# Mutating an antibody Fv against a Bacteroidota acyl-CoA thioesterase

The target, an acyl-CoA thioesterase from Bacteroidota: MKSEVYEKTIQVKAEHLDALQHVNNVVFLQWVQDIAGEHWLSKSNDAFNQKFYWVVLDHHIEYKGQAFLSDSIIVKTYVERNEGVRSLRVVEFFNNDKCIVKAKTNWCLIDKARQRPTRVPKEVDDMFFTDL

The starting Fv, numbered sequentially along each chain: VH: DVQLQESGPSLVKPSQTLSLTCSVTGDSTFFYLFSWIRKFPGNRLEYMGYVSQGGGAYYNPSLKSRISITRDTSKNQYYLDLNSVTTEDTATYYCANGFGIYWGQGTLVTVSA VL: DIVLTQSPATLSVTPGNSVSLSCRASQSVGKNLHWYQQKSHESPRLLIKYGSKRMSGIPSRFRGRGRGTRFRLSINSVETEDFGMYFCQQTYSDNPTFGGGTKLEIK

Here is the predicted structure of the unmutated complex.
Amino acid sequence: MKSEVYEKTIQVKAEHLDALQHVNNVVFLQWVQDIAGEHWLSKSNDAFNQKFYWVVLDHHIEYKGQAFLSDSIIVKTYVERNEGVRSLRVVEFFNNDKCIVKAKTNWCLIDKARQRPTRVPKEVDDMFFTDL
Amino acid sequence: DVQLQESGPSLVKPSQTLSLTCSVTGDSTFFYLFSWIRKFPGNRLEYMGYVSQGGGAYYNPSLKSRISITRDTSKNQYYLDLNSVTTEDTATYYCANGFGIYWGQGTLVTVSA
Amino acid sequence: DIVLTQSPATLSVTPGNSVSLSCRASQSVGKNLHWYQQKSHESPRLLIKYGSKRMSGIPSRFRGRGRGTRFRLSINSVETEDFGMYFCQQTYSDNPTFGGGTKLEIK
């Protein structure tokens, strides 16, 4: 199975920088959550979103390089796998074709009516994965 | 099932600050950002900026020195402040979920002496 | 900034005929282009997200296609309720932009 990759560009601005003039590590975490939401919206429908929502369980983030003022960052994300109540998402940040940050995030699917974790249905697999 | 409603003054004098409130009802837990967008006379739309679920904000570069977008999560409200307005800021102002998935009804703001 | 150019600026059509609206981006936006309708005295309504995905409740006569720099919105058999403004928007960059719009009016 092949996972769909969602992509966008981000322009580094002064408000993203820490005192060392690099993009703040916390800002990358904000971007991780933002692009995950965008990708979800690109694939999901209103009926599903009325019944379910996602919460983050954990992040694992590797800072492999840096980004500076005026850099143009390509952000790519995909779902690596769905298993039980969890969806493992990868987000990668590229500066000049080099991956500078890689994040893996475990998302948990919550049933709104019950307010507790529920199995990720095949409908979600169909949103993000293709055979062939 | 997200509903948005803009509120604030309909008339603002030049050089003053335009302040608007967006009140959000319904379930917004799966949306990652809230936006302010305006429509000028002549049907031109301008994206003004957003505030993300995590609290980060983005502003259109043409407005960056004058604009502030903030949130109060306890009230489920989002705010637009636009400083030093001129007659060129006369427009219908909309708040929106996402980049335009759900829109408020819009509020016409006229900047006039 | 990514500039979106919509054409034509105005499109006059007799109800029952089909039309196609164009949006051209100054650089590739992948599939991150969206179509909105705004009727008189109404807020904009998202019709098509991500190039071709029709929103719930939007009639099947509306169809989006394209990727990269060239996008089209087709309306098959235009109905009287379809008259109004149509805008495209890109969200590929963190500075989203709108096209100038196409006015769809009765001929």

However plausible they look, the structures and binding effects described here were computed, not measured.

## Arginine in place of VL Tyr92, proline in place of VL Ser93

With arginine in place of VL Tyr92 and proline in place of VL Ser93, the variant came out far behind the starting design, the initial baseline, in the prediction. In CDR-L3, Tyr92 had lain along target Glu7, Lys8 and Thr9, hydrogen bonding to Glu7 and pairing backbones with Thr9. The variant could not be placed reliably. Losing the ring may have removed needed packing, or proline may have distorted the loop, but the two mutations were not separated.

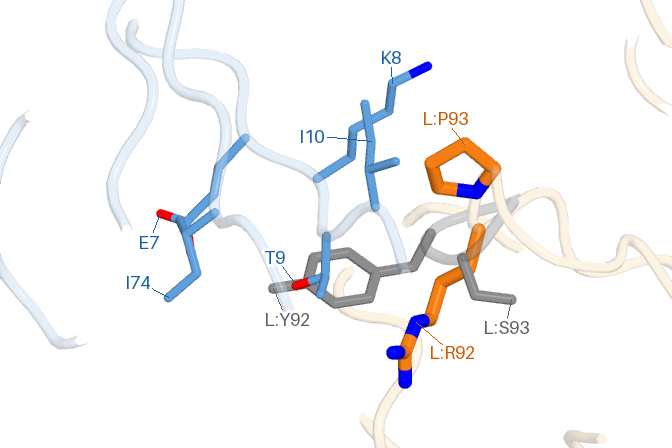
Arginine in place of VL Tyr92 and proline in place of VL Ser93, with old side chains gray, new ones orange, and target Glu7, Lys8, Thr9, Ile10 and Ile74 blue. These views use one predicted model apiece and draw its polar contacts as dashes; the description keeps to bonds found in a majority of the models.

## Aspartate in place of VH Tyr58

Aspartate in place of VH Tyr58 decreased predicted affinity sharply. This CDR-H2 tyrosine had rested against target Lys13. Aspartate formed a salt bridge with that lysine, but also brought its negative charge close to target Glu15. Repulsion and lost packing probably outweighed the new ion pair.

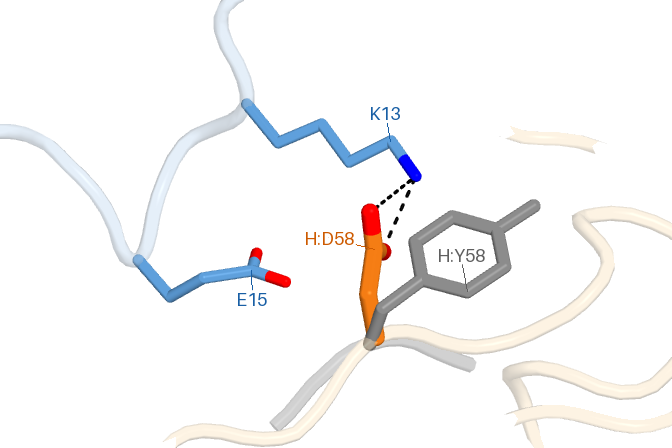
Aspartate in place of VH Tyr58, with target Lys13 and Glu15.

## Arginine in place of VH Phe99

The variant with arginine in place of VH Phe99 was much less likely to bind, by the model. The CDR-H3 phenylalanine had packed against target Glu38, a seemingly natural partner for arginine, yet no dependable pose emerged. Glutamate has a short hydrocarbon stem as well as a charge, and a flat ring may have suited that surface better.

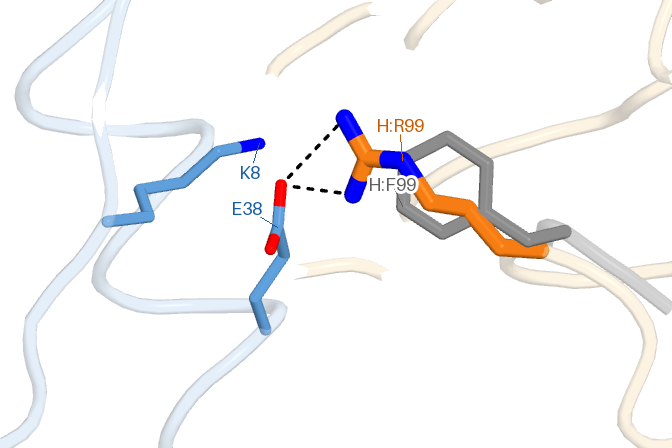
Arginine in place of VH Phe99, with target Lys8 and Glu38.

## Serine in place of VH Gly54, asparagine in place of VL Asp94

Together, serine in place of VH Gly54 and asparagine in place of VL Asp94 increased predicted affinity, and this variant became the baseline. In CDR-H2, glycine had only grazed target Gln30. Serine packed against it and hydrogen bonded to target Asp34, which also gained a bond from VH Ser52. Small hydroxyl side chains make good donors for a carboxylate.

In CDR-L3, asparagine kept the aspartate's packing on target Ile10 and its bond to the Gln11 backbone, while adding a backbone pairing with Thr9. Elsewhere, the VL Thr91 backbone gained a bond to target Lys8, and VH Asp27 stopped packing against target Lys112. Both loops acquired hydrogen bonds, so neither mutation could claim the credit alone.

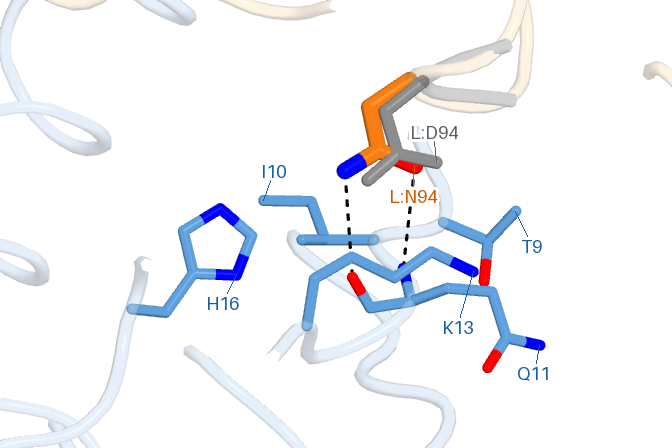
Asparagine in place of VL Asp94, with target Thr9, Ile10, Gln11, Lys13 and His16.

## Lysine in place of VH Gly98

Lysine in place of VH Gly98 was far inferior to the new baseline by the score. The CDR-H3 glycine had made no lasting contact. Lysine formed a salt bridge with target Glu38 but sat near the positive charge of target Lys8. Although VH Phe99 picked up packing against target Leu41, VH Ser52 and Ser54 both lost hydrogen bonds to target Asp34. The salt bridge apparently could not pay for the repulsion and the disturbed CDR-H2.

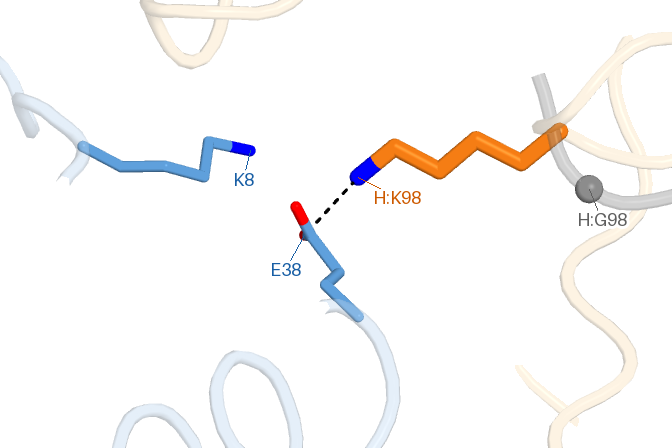
Lysine in place of VH Gly98, with target Lys8 and Glu38.

## Histidine in place of VL Asn32

Histidine in place of VL Asn32 left predicted affinity about the same and was not kept. Like asparagine, the CDR-L1 histidine packed against target Tyr6 and bonded to the Glu7 backbone, and it also reached Lys8. Meanwhile, VH Tyr32 took over from VH Phe31 against target Gly37. Either polar side chain seemed able to do this job.

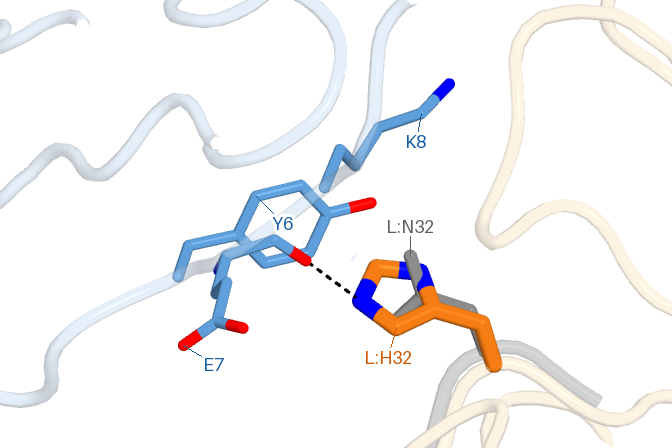
Histidine in place of VL Asn32, with target Tyr6, Glu7 and Lys8.

## Histidine in place of VH Phe31, arginine in place of VH Phe99

Combining histidine in place of VH Phe31 with arginine in place of VH Phe99 gave what was expected to be a much weaker binder. Phe31, in CDR-H1, had covered target Gly37, and Phe99 had leaned on target Glu38. The variant's pose was too uncertain to read. Since the arginine had already done badly alone, this said little about histidine.

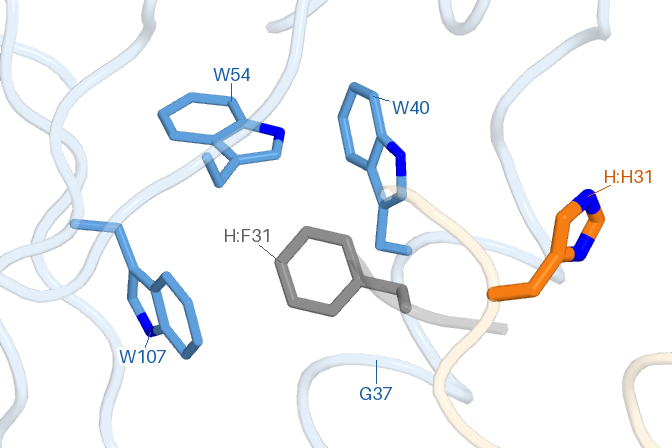
Histidine in place of VH Phe31, with target Gly37, Trp40, Trp54 and Trp107.

## Isoleucine in place of VH Ser28, tyrosine in place of VL Pro96

A variant with isoleucine in place of VH Ser28 and tyrosine in place of VL Pro96 came out roughly level in the prediction, so the baseline stood. The CDR-H1 serine had brushed target Lys112, while isoleucine found no consistent partner. In CDR-L3, tyrosine bonded to target Lys8, where proline had held no contact.

VH Asp27 regained its packing against target Lys112, but VH Phe99 came off target Glu38, and VL Asn94 lost its contacts with target Thr9 and Ile10. The gains and losses may have cancelled.

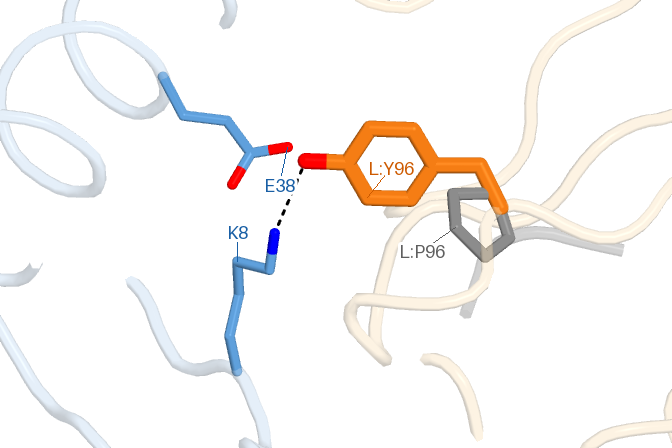
Tyrosine in place of VL Pro96, with target Lys8 and Glu38.

## Leucine in place of VH Phe30

With leucine in place of VH Phe30, the Fv was expected to be a stronger binder, and it became the baseline. This CDR-H1 phenylalanine had most recently packed against target Tyr53, whereas leucine settled against target Asn49. Next door, VH Thr29 gained packing and a hydrogen bond with target Lys112, while VH Phe31 left target Gly37. The smaller hydrophobic side chain may have let the loop sit differently, with part of the benefit arriving through its neighbor.

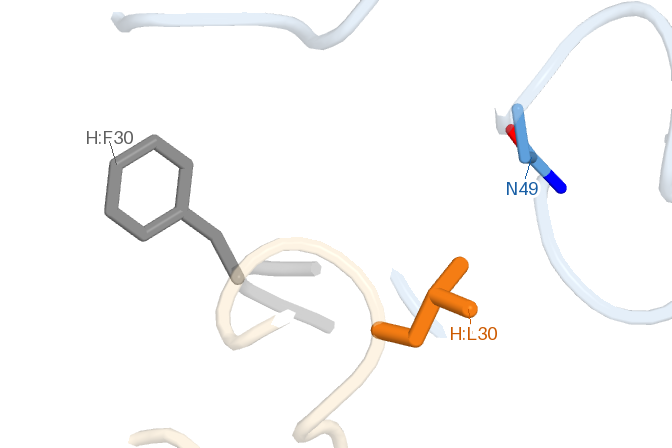
Leucine in place of VH Phe30 beside target Asn49, with the old binder laid onto the new pose.

## Serine in place of VH Tyr50

Serine in place of VH Tyr50 made binding far less likely, by the model. The CDR-H2 tyrosine had only skimmed target Lys8, and the variant had no trustworthy pose, so contacts did not explain the drop. Perhaps the large ring supported the surrounding loops.

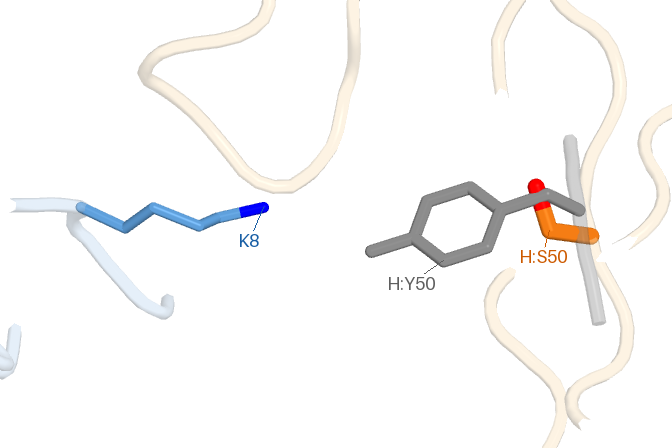
Serine in place of VH Tyr50 near target Lys8, with the variant laid onto the earlier design's pose.

## Aspartate in place of VH Tyr58, arginine in place of VH Phe99

Paired on this baseline, aspartate in place of VH Tyr58 and arginine in place of VH Phe99 came out far behind in the prediction. Tyr58 had by now been hydrogen bonding to target Trp31. Aspartate instead bonded to target His16 and made packing contact and a salt bridge with Lys13, again close to Glu15. Arginine traded the ring's packing on target Glu38 for a salt bridge, close to the like charge of Lys8.

The VH Tyr59 backbone gained a bond to target Lys13, but VH Ser52 and the Ser54 backbone lost theirs to target Asp34, and VH Ser54 left target Gln30. Each new charge met both a partner and a repelling neighbor, which may explain why these mutations also fared badly alone.

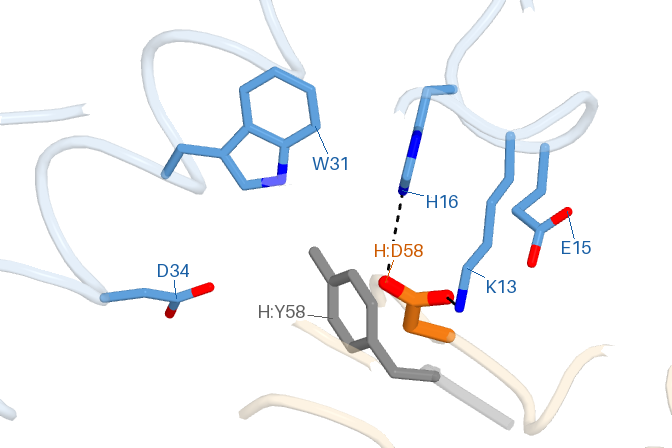
Aspartate in place of VH Tyr58, with target Lys13, Glu15, His16, Trp31 and Asp34.

## Valine in place of VH Tyr58

Valine in place of VH Tyr58 was inferior by the score. Short and lacking a hydroxyl, it gave up the bond to target Trp31 and scarcely reached target Lys13. The VH Ser54 backbone also lost its bond to target Asp34. Because valine is uncharged, the result suggested that the tyrosine itself mattered, beyond any repulsion that aspartate had introduced.

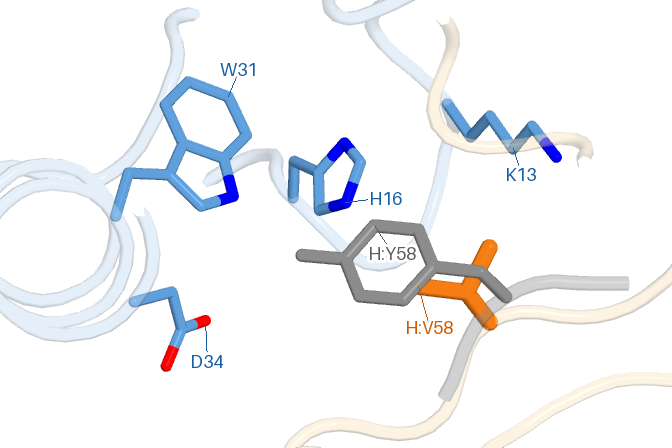
Valine in place of VH Tyr58, with target Lys13, His16, Trp31 and Asp34.

## Proline in place of VH Ala57, aspartate in place of VL Asn95

Proline in place of VH Ala57 and aspartate in place of VL Asn95 made little difference to predicted affinity, and neither was carried forward. In CDR-H2, alanine and proline alike just brushed target Glu15, and neither residue at the CDR-L3 position steadily engaged the target. The VH Ser54 backbone bond to target Asp34 disappeared here too, suggesting that this particular bond was dispensable.

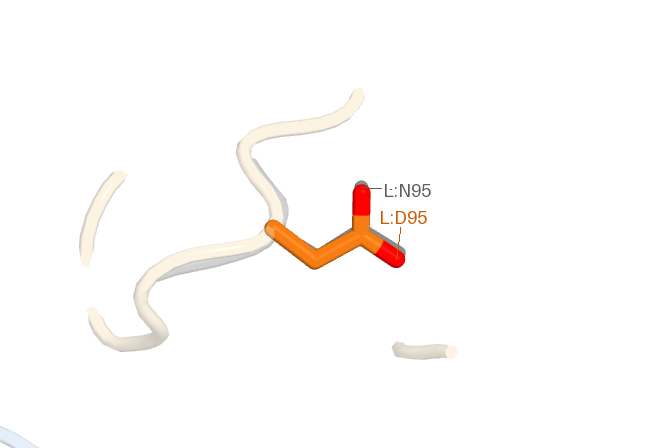
Aspartate in place of VL Asn95, with no target residue close enough to be drawn.

## Glutamine in place of VL Ser93

With glutamine in place of VL Ser93, predicted affinity decreased. Both CDR-L3 side chains made only glancing contact with target Lys8 and Thr9, so nothing local explained it. Farther away, VL Ser56 gained packing against target Asp46, while VH Ser52 and Ser54 lost their hydrogen bonds to target Asp34. A shift in how the Fv sat may have been responsible.

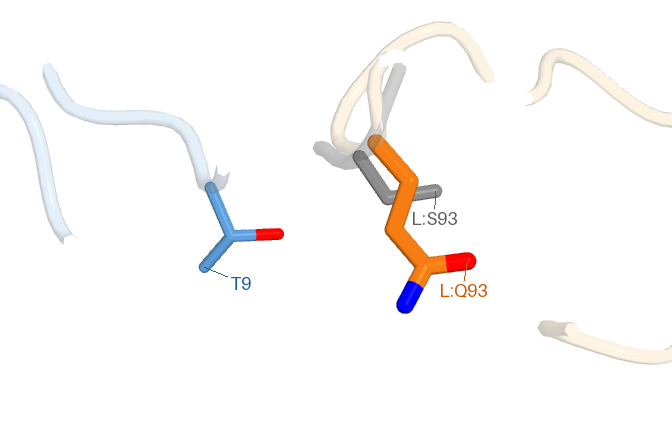
Glutamine in place of VL Ser93, with target Thr9.

## Asparagine in place of VH Ser52, lysine in place of VH Tyr58

The variant carrying asparagine in place of VH Ser52 and lysine in place of VH Tyr58 was expected to be a far weaker binder. The original CDR-H2 residues had hydrogen bonded to target Asp34 and Trp31, respectively, and no convincing pose was found without them. Either mutation could have contributed, though the other replacements of Tyr58 had also fallen short.

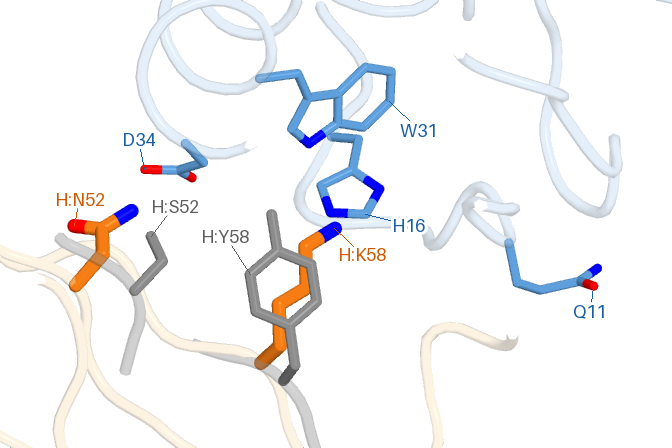
Lysine in place of VH Tyr58 and asparagine in place of VH Ser52, laid onto the earlier design's pose, with target Gln11, His16, Trp31 and Asp34.

## Leucine at VH 30, serine at VH 54 and asparagine at VL 94

The best design carried leucine in place of VH Phe30, serine in place of VH Gly54 and asparagine in place of VL Asp94. It came out far ahead of the start in the prediction, with a confidently modelled interface.

Its sequence: VH: DVQLQESGPSLVKPSQTLSLTCSVTGDSTLFYLFSWIRKFPGNRLEYMGYVSQSGGAYYNPSLKSRISITRDTSKNQYYLDLNSVTTEDTATYYCANGFGIYWGQGTLVTVSA VL: DIVLTQSPATLSVTPGNSVSLSCRASQSVGKNLHWYQQKSHESPRLLIKYGSKRMSGIPSRFRGRGRGTRFRLSINSVETEDFGMYFCQQTYSNNPTFGGGTKLEIK

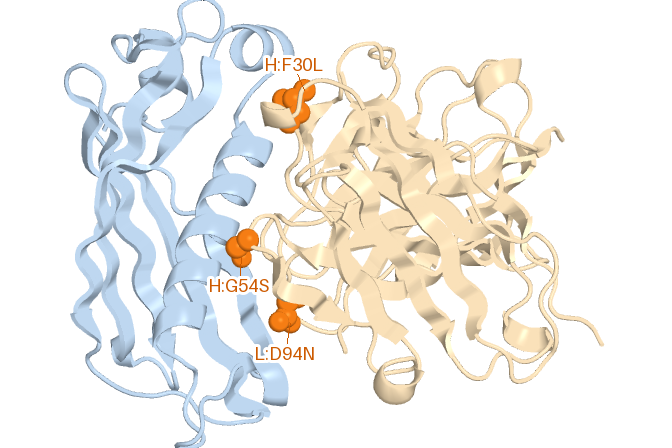
The whole final complex, with the target pale blue, the binder pale orange and the side chains that differ from the start as orange spheres.

## What this target wants from a binder

Along the target strand from Tyr6 to Gln11, the predictions favored aromatic packing and backbone hydrogen bonds. VL Tyr50 and Tyr92 supplied the rings, VL Tyr92 and Asn94 paired with the backbone of target Thr9, and VL position 32 accepted asparagine or histidine.

On the target's helical surface, they favored small hydroxyl side chains at VH 52 and 54 for Asp34, tyrosine at VH 58 for Trp31, and phenylalanine at VH 99 against Glu38. Leucine was preferred to phenylalanine at VH 30, near target Asn49. VH Tyr32 and Ile101 covered target Leu41, and VH Asp27 and Thr29 held target Lys112, though these positions were never varied.

The predictions argued against adding charges near the target's mixed pairs, Lys8 with Glu38 and Lys13 with Glu15, even where a salt bridge formed. They also disfavored serine at VH 50 and glutamine at VL 93, although those positions hardly met the target, and every variant seen to break the bond from VH Ser52 to target Asp34 came out behind.